The target was the Gfo/Idh/MocA-like oxidoreductase N-terminal domain-containing protein from a Chloroflexota bacterium.

Target sequence: MLNVVLIGVGAVSKSHISAWLKQENARVIGVADFFADRAEAAAKFLGAEKWSDDYRDLIDSDDVDAVDICVTEAAHVDVATDAENAGKHILVEKPISTTLQMLI

Starting nanobody (VHH) binder, numbered sequentially rather than by an antibody scheme: QVQLVETGGGLVQAGGSLRLSCATSGFTFLVFEMGWYRQAPGKERELVASIDIFGLLNYADSVKGRFTISRDNAKNTISLEMNSLKPDDTAVYYCNIDYIDDDDEDNWGQGTQVTVSS

Folding the sequences together gives this model.
Amino acid sequence: MLNVVLIGVGAVSKSHISAWLKQENARVIGVADFFADRAEAAAKFLGAEKWSDDYRDLIDSDDVDAVDICVTEAAHVDVATDAENAGKHILVEKPISTTLQMLI
Amino acid sequence: QVQLVETGGGLVQAGGSLRLSCATSGFTFLVFEMGWYRQAPGKERELVASIDIFGLLNYADSVKGRFTISRDNAKNTISLEMNSLKPDDTAVYYCNIDYIDDDDEDNWGQGTQVTVSS
Repeated sequence: MLNVVLIGVGAVSKSHISAWLKQENARVIGVADFFADRAEAAAKFLGAEKWSDDYRDLIDSDDVDAVDICVTEAAHVDVATDAENAGKHILVEKPISTTLQMLI
Repeated sequence: QVQLVETGGGLVQAGGSLRLSCATSGFTFLVFEMGWYRQAPGKERELVASIDIFGLLNYADSVKGRFTISRDNAKNTISLEMNSLKPDDTAVYYCNIDYIDDDDEDNWGQGTQVTVSS
């Protein structure tokens, strides 16, 4: 079971959320979004235990395996860099199901 | 391919109420976000109210407390209950539904006219 932190739950995340709803070998355990109310609501919808308006609160935990990056701005580079420095797999490509199969 | 049909508009006196409804062509795709938009003559189309897959609601400041968006997932419809209507609410009202697995371009119907007389 892969434990994933989802970063960004706006329109960019649409196809990733669709994939997560179908996935049995991975689960979203944390959600981050600049808007805290979106992060909390998305966490409850996806069954994630944690949420934050700052992804850095979530990605360093030992129970996190991968970080799914769904932000729309230059923040992509910063999030990817921080996730790499935390030793986490990075999911940014479409289709996400193919990337997950490669990790499992 | 997906058709949106807005109904429920009309002429109403200030302070009155209307309930708008939006029906789809019967596709059963999972909805990421749905909302009501309006466009008055000479103005850009603006968001009025939306509800997303997470259940979060968003209202334009000008309609907060007066309008209520709701959805009926069994019928694939969305509604906009409009209370305490003002002349400034006069516009053509459009619904829009953004399906999670649909990569189609924006698709807008003819809309429904709301006219609020003073």

All structures and binding effects here are model predictions, and experiments might show something different.

## Trial 1: Position 53

The Ile53→Leu replacement in the binder's CDR2 loop seemed to hurt predicted binding badly. In the parent, the best design so far, Ile53 rested against target Phe45, but the variant could not be placed reliably on the target. Leucine is similarly hydrophobic and differs only in where it branches, so that contact hardly explained so large a drop. The starting design remained the parent.

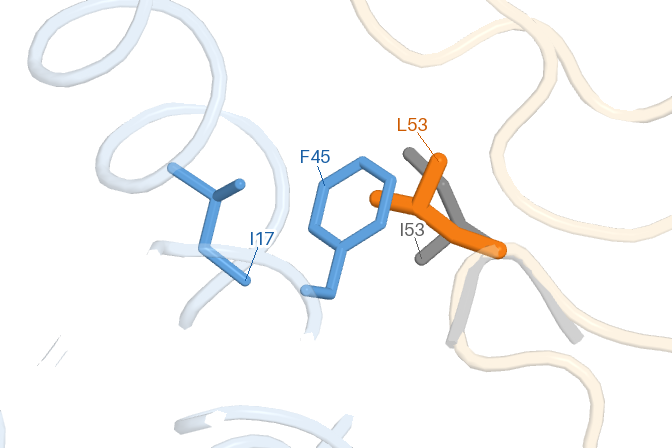
Binder Ile53→Leu beside target Ile17 and Phe45, with the old side chain gray, the new one orange and target residues blue. These views use one predicted model apiece and draw its polar contacts as dashes; the description keeps to bonds found in a majority of the models.

## Trial 2: Position 56

One replacement was made in the binder: Leu56→Gly. The predicted outcome was a steep decline in binding, and it was dropped. Leu56 had lain against target Arg38 and Ala41, whereas the variant had no dependable binding position. Glycine removes the side chain and loosens the backbone, and either effect could have unsettled CDR2.

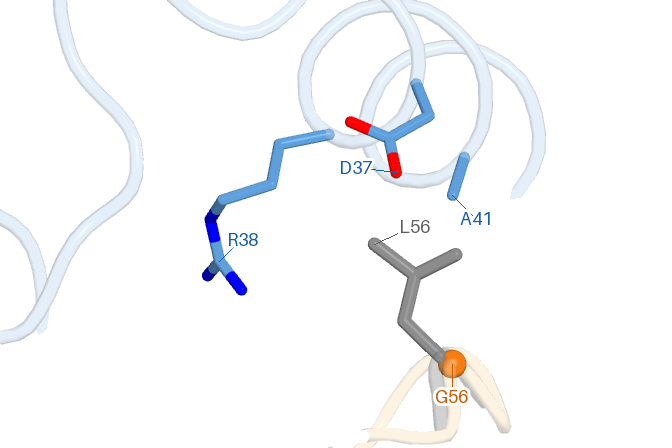
Binder Leu56→Gly, overlaid on the parent's pose, with target Asp37, Arg38 and Ala41.

## Trial 3: Positions 53, 99 and 100

The binder variant carrying Ile53→Leu, Tyr99→Phe and Ile100→Val was predicted to have much lower affinity and was set aside. In the parent, Ile53 met target Phe45. In CDR3, the Tyr99 backbone hydrogen-bonded to target Lys14, and Ile100 lay along target Lys14, Ile17 and Ser18. The new contacts were too uncertain to read. Because Ile53→Leu had already been costly alone, little could be learned about its companions.

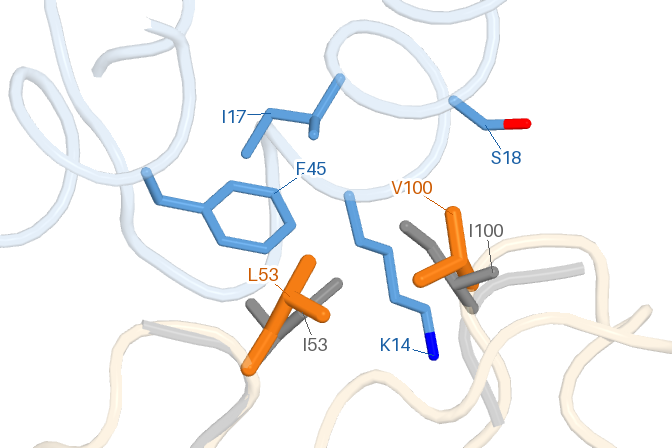
Binder Ile100→Val and Ile53→Leu with target Lys14, Ile17, Ser18 and Phe45.

## Trial 4: Position 54

Once Phe54→Leu was introduced, the nanobody became a far weaker predicted binder, so the parent stayed. The Phe54 ring had occupied a hydrophobic patch formed by target Val9, Ile17, Ala41, Ala42 and Phe45. With leucine, no convincing complex emerged. A smaller, nonaromatic side chain probably could not cover the patch as the flat ring had.

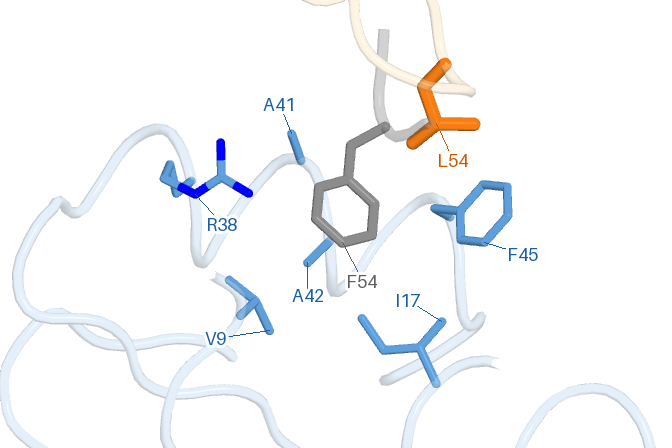
Binder Phe54→Leu, overlaid on the parent's pose, with target Val9, Ile17, Arg38, Ala41, Ala42 and Phe45.

## Trial 5: Position 101

The binder's Asp101→Thr replacement appeared to hurt predicted binding and was not kept. Asp101 had made a hydrogen bond to target Ser18 and a salt bridge to target Lys22. Threonine can hydrogen-bond but is uncharged, so losing the charge pair was a plausible cause, although the variant's placement was too doubtful to check this.

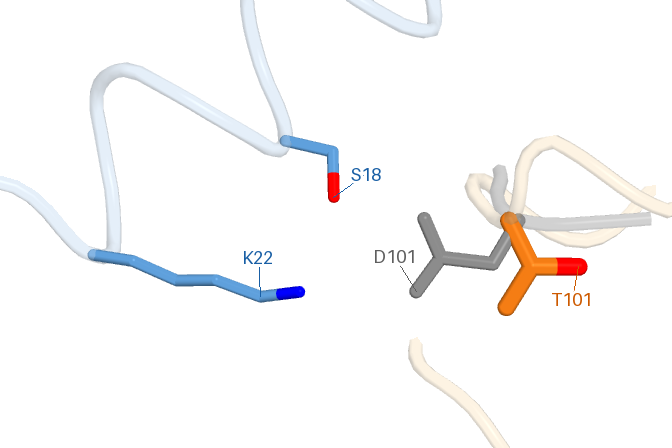
Binder Asp101→Thr with target Ser18 and Lys22.

## Trial 6: Position 56

The binder received Leu56→Arg. Predicted binding fell sharply, and leucine was retained. Its contacts with target Arg38 and Ala41 gave way to an ill-defined complex. Arginine would bring a long, positive side chain next to target Arg38, suggesting repulsion, crowding or simply the loss of a good nonpolar fit.

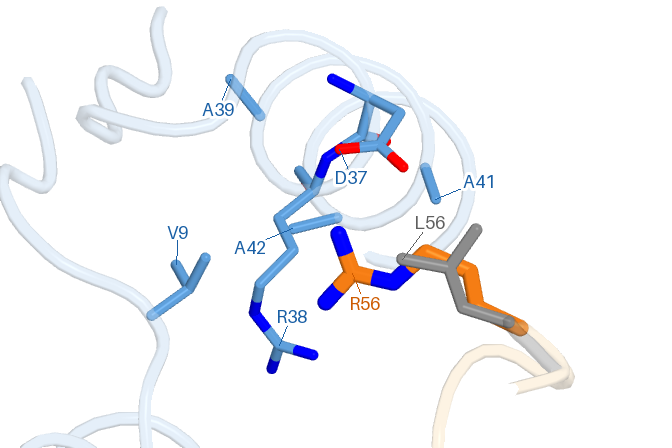
Binder Leu56→Arg, overlaid on the parent's pose, with target Val9, Asp37, Arg38, Ala39, Ala41 and Ala42.

## Trial 7: Positions 30, 34 and 56

Together, the binder replacements Leu30→Val, Met34→Lys and Leu56→Gly were predicted to be strongly affinity-lowering, and none was kept. Leu30 had only grazed target Leu21, Met34 had made no consistent contact, and Leu56 had leaned on target Arg38 and Ala41. The variant lacked a reliable pose. Leu56→Gly could have accounted for the loss, as in trial 2, though a charge at the usually inward-facing position 34 might also have disturbed the fold.

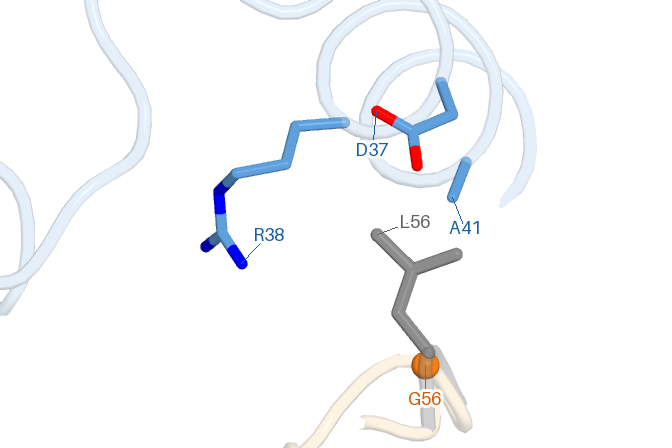
Binder Leu56→Gly, overlaid on the parent's pose, with target Asp37, Arg38 and Ala41.

## Trial 8: Position 56

With Leu56→Asp in place, the nanobody was predicted to bind far more weakly, and the parent stood. Aspartate might in principle pair with target Arg38, but no trustworthy arrangement replaced leucine's contacts with that residue and target Ala41. Glycine and both charges had now fared badly here, suggesting that nonpolar bulk mattered. An arginine offers a hydrocarbon stem to lean on as well as a charged tip.

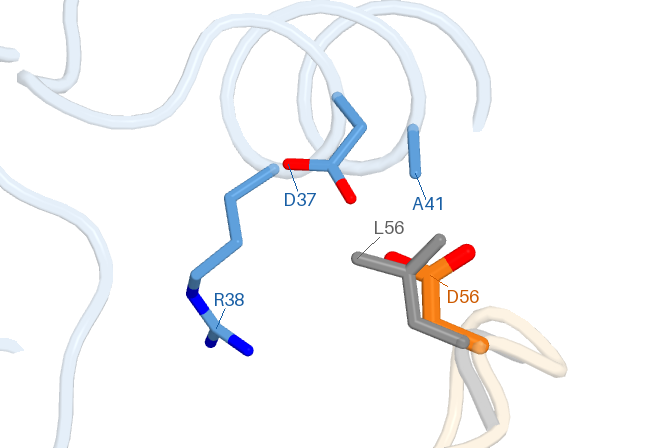
Binder Leu56→Asp, overlaid on the parent's pose, with target Asp37, Arg38 and Ala41.

## Trial 9: Positions 54, 100 and 102

Combining Phe54→Ile, Ile100→Leu and Asp102→Asn in the binder seemed to hurt modelled binding severely, and the set was discarded. Phe54 had covered the target's hydrophobic patch, Ile100 had met target Lys14, Ile17 and Ser18, and Asp102 had just brushed target Lys14. The new interface was unresolved. Trial 4 made the missing ring a likely suspect, but the replacements could not be separated.

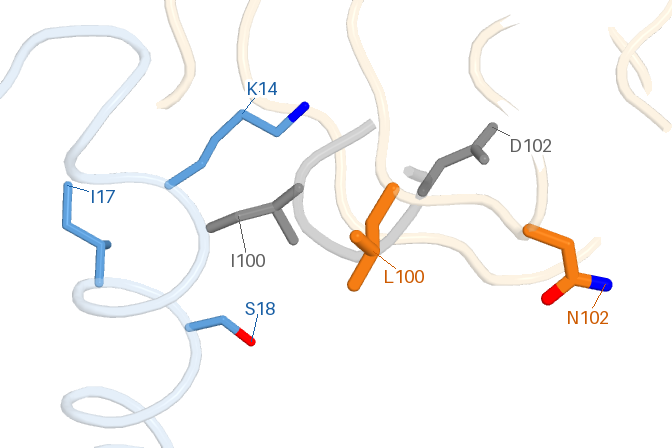
Binder Ile100→Leu and Asp102→Asn, overlaid on the parent's pose, with target Lys14, Ile17 and Ser18.

## Trial 10: Position 99

A single replacement, Tyr99→His, was made in the binder. The outcome was essentially no change in predicted binding, and the parent kept tyrosine. Both residues made the same backbone hydrogen bond to target Lys14. A main-chain contact need not depend on the side chain, which probably explained the tolerance.

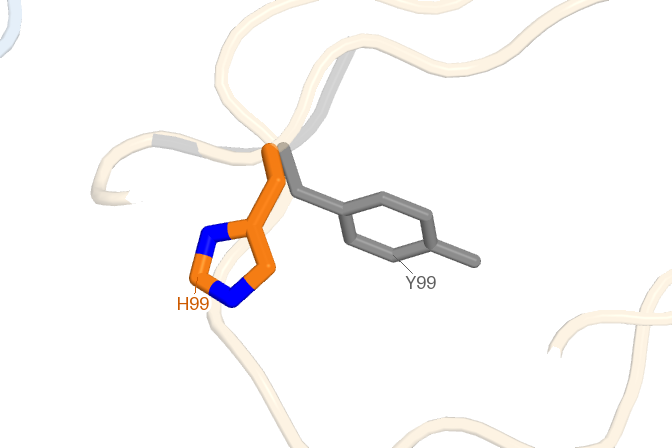
Binder Tyr99→His, with no target residue close enough to be drawn.

## Trial 11: Positions 52, 54 and 98

The binder variant with Asp52→Thr, Phe54→Tyr and Asp98→Glu had lower computed affinity and was not adopted. In the parent, Asp52 and Asp98 formed salt bridges with target Arg38 and Lys14, respectively, while Phe54 sat in the hydrophobic patch. Threonine removed a charge, tyrosine added a polar hydroxyl, and glutamate lengthened an acid. Any of these might have contributed, and the uncertain pose could not distinguish them.

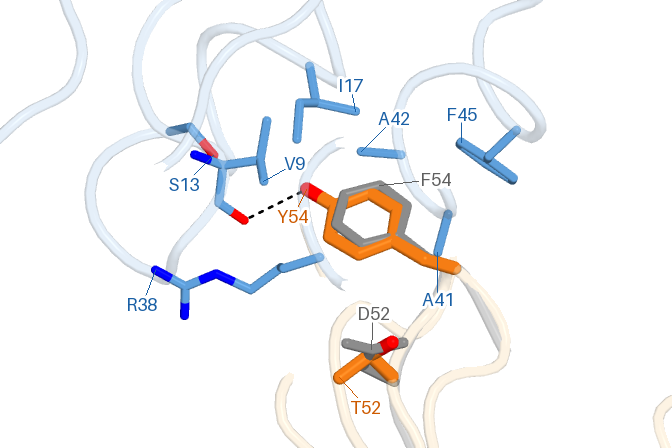
Binder Phe54→Tyr and Asp52→Thr with target Val9, Ser13, Ile17, Arg38, Ala41, Ala42 and Phe45.

## Trial 12: Positions 52, 54 and 99

Once Asp52→Asn, Phe54→Trp and Tyr99→Met were introduced, the nanobody became a weaker predicted binder, leaving the parent unchanged. No clear binding geometry emerged. Asparagine could not reproduce the salt bridge to target Arg38, and tryptophan may have been too large for the patch around target Phe45. Position 99 had bonded to target Lys14 through its backbone, making it a less obvious suspect, though no cause was isolated.

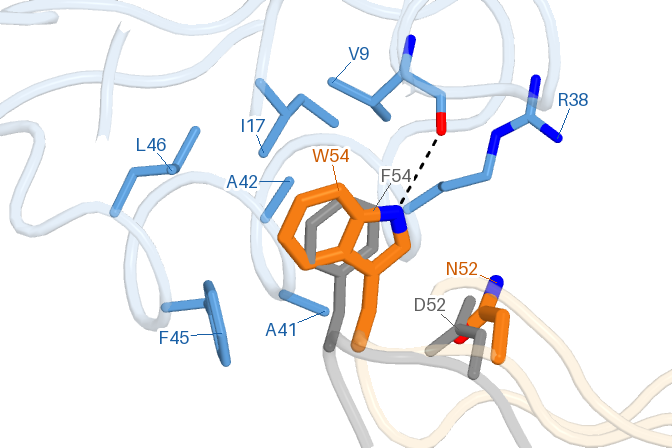
Binder Phe54→Trp and Asp52→Asn with target Val9, Ile17, Arg38, Ala41, Ala42, Phe45 and Leu46.

## Trial 13: Position 32

The Phe32→Trp replacement in the binder's CDR1 seemed to help predicted binding greatly, and this variant became the parent. Phenylalanine had contacted target Ala11 and Lys14, whereas tryptophan lay against target Lys14 and Ile17. Its larger ring system plausibly spanned the lysine's hydrocarbon stem and the hydrophobic isoleucine more effectively. Binder Asp98 lost its close packing with target Lys14 but kept the salt bridge.

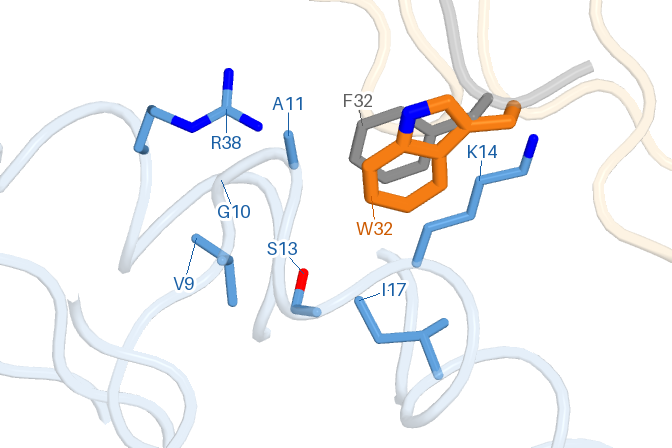
Binder Phe32→Trp with target Val9, Gly10, Ala11, Ser13, Lys14, Ile17 and Arg38.

## Trial 14: Position 105

The new parent received Glu105→Asn. Predicted binding stayed about the same, and the replacement was not carried forward. Neither residue engaged the target consistently, which fitted the neutral result. Binder Asp102 gained a backbone hydrogen bond to target Lys14, a reminder that an extra modelled contact need not improve a design.

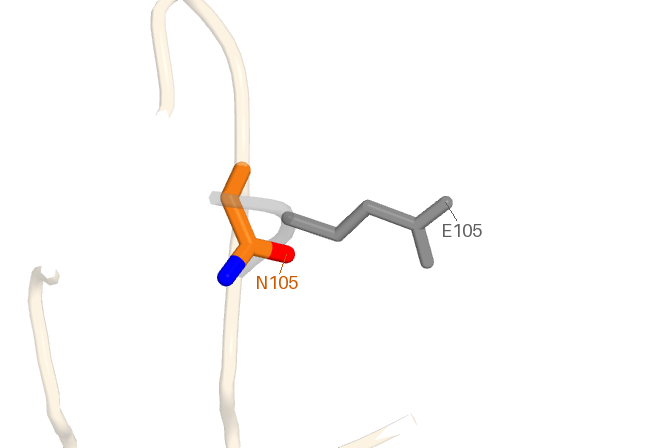
Binder Glu105→Asn, with no target residue near enough to be drawn.

## Trial 15: Positions 53, 98 and 99

The binder combination Ile53→Leu, Asp98→Glu and Tyr99→Asp was predicted to be affinity-enhancing, and all three joined Trp32 in the parent. Their own contacts changed little: position 53 still met target Phe45, position 98 still paired with target Lys14, and position 99 only skimmed that lysine before and after. Elsewhere, binder Phe29 gained contact with target Leu21 and Lys22, binder Trp32 reached target Gly10, and binder Ile100 left target Ile17.

This suggested a modest resettling of the interface, for which no single replacement could take credit. Ile53→Leu had been very costly in the starting design, so its effect apparently depended on the surrounding sequence.

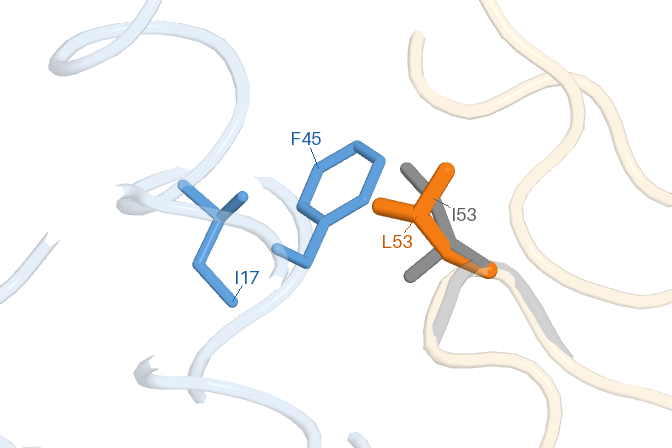
Binder Ile53→Leu with target Ile17 and Phe45.

## Trial 16: Position 54

After Phe54→Met, the nanobody was a far weaker predicted binder, and phenylalanine was retained. Methionine still reached target Arg38, Ala42 and Phe45 but lost the ring's contacts with target Val9, Ile17 and Ala41. Binder Trp32 and Leu56 also lost contact with target Gly10 and Ala41, respectively. New contacts from binder Leu30 to target Phe45, and from binder Glu98 and the Asp99 backbone to target Lys14, did not compensate. The patch again appeared to need phenylalanine's shape as well as its hydrophobicity.

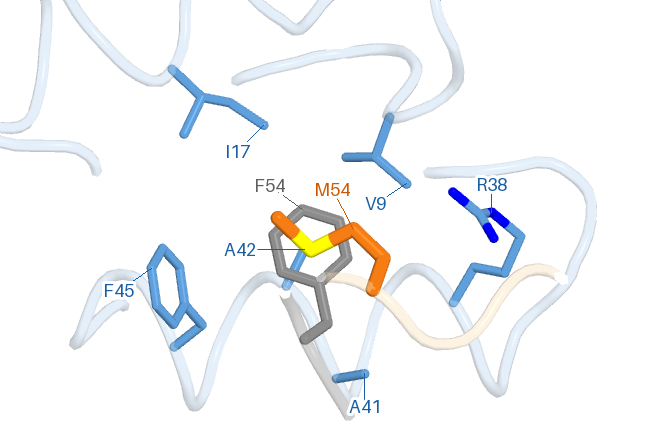
Binder Phe54→Met with target Val9, Ile17, Arg38, Ala41, Ala42 and Phe45.

## Trial 17: Positions 29, 52 and 56

The binder replacements Phe29→Gly, Asp52→Glu and Leu56→Gly seemed to hurt predicted binding and were dropped. Gly29 gave up the contacts with target Leu21 and Lys22. Glu52, though still acidic, lost the salt bridge to target Arg38 and merely brushed target Gly10 and Ala11. Gly56 only grazed target Arg38, where leucine had rested on both it and Ala41.

Binder Phe54 also lost target Arg38, while binder Leu30 and Glu98 settled against target Phe45 and Lys14, respectively. A loosened grip around target Arg38 was one plausible cause, but the blame could not be apportioned.

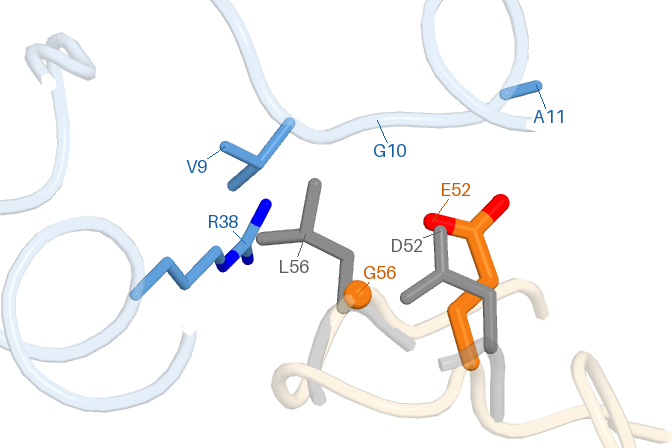
Binder Leu56→Gly and Asp52→Glu, with the parent overlaid on the new pose, beside target Val9, Gly10, Ala11 and Arg38.

## Trial 18: Positions 53, 56 and 98

Three replacements were made in the binder: Leu53→Arg, Leu56→Ile and Glu98→Asp. The predicted outcome was a large decline in binding, and the parent was kept. Leu53 had contacted target Phe45, Leu56 had met target Arg38 and Ala41, and Glu98 had paired with target Lys14. The variant could not be positioned with any certainty. A charge beside the hydrophobic patch, altered branching or a shorter acid could each have contributed.

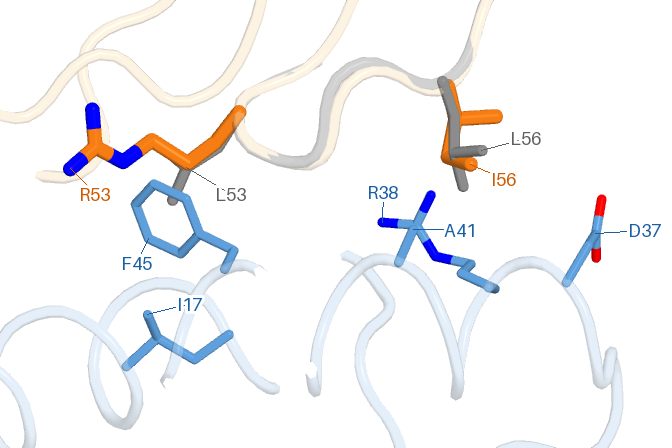
Binder Leu56→Ile and Leu53→Arg, overlaid on the parent's pose, with target Ile17, Asp37, Arg38, Ala41 and Phe45.

## What the predictions favored

The best design came from trial 15 and carried Phe32→Trp, Ile53→Leu, Asp98→Glu and Tyr99→Asp. It was predicted to bind far better than the starting design, with moderate confidence in the modelled interface.

Final sequence: QVQLVETGGGLVQAGGSLRLSCATSGFTFLVWEMGWYRQAPGKERELVASIDLFGLLNYADSVKGRFTISRDNAKNTISLEMNSLKPDDTAVYYCNIEDIDDDDEDNWGQGTQVTVSS

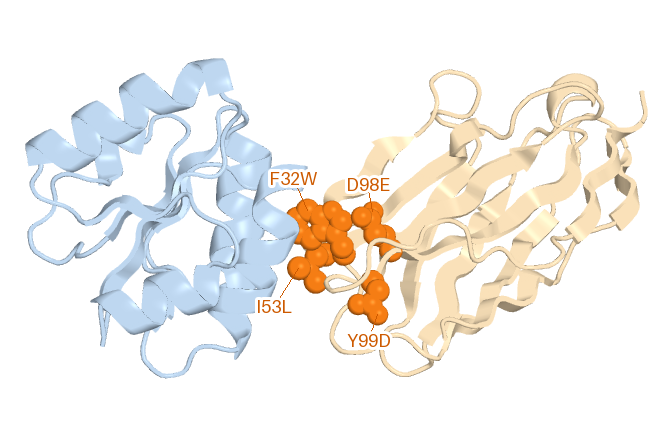
The whole final complex, with the target pale blue, the binder pale orange and side chains that differ from the start as orange spheres.

The predictions favored a hydrophobic center built on two binder aromatics. Phe54 covered target Val9, Ile17, Arg38, Ala41, Ala42 and Phe45. Trp32, the only replacement to help on its own, lay against target Gly10, Lys14 and Ile17. Other nonpolar binder residues extended this surface: Leu53 on target Phe45, Leu56 on target Arg38 and Ala41, Ile100 on target Lys14 and Ser18, and Phe29 on target Leu21 and Lys22.

Around that center, the favored design met the target's positive charges with acids. Binder Asp52 paired with target Arg38, binder Glu98 and Asp103 with target Lys14, and binder Asp101 with target Lys22 while hydrogen-bonding to target Ser18. Of these, only Asp101 was tested alone. Binder positions 99 and 105 appeared more forgiving.

The predictions argued against trading the binder's Phe54 ring for leucine or methionine, placing glycine or a charge at position 56, or giving up the acid at 101. Larger aromatics or isoleucine at 54, arginine at 53, glycine at 29 and replacements of Asp52 were also disfavored, though only in combinations that left their individual effects uncertain.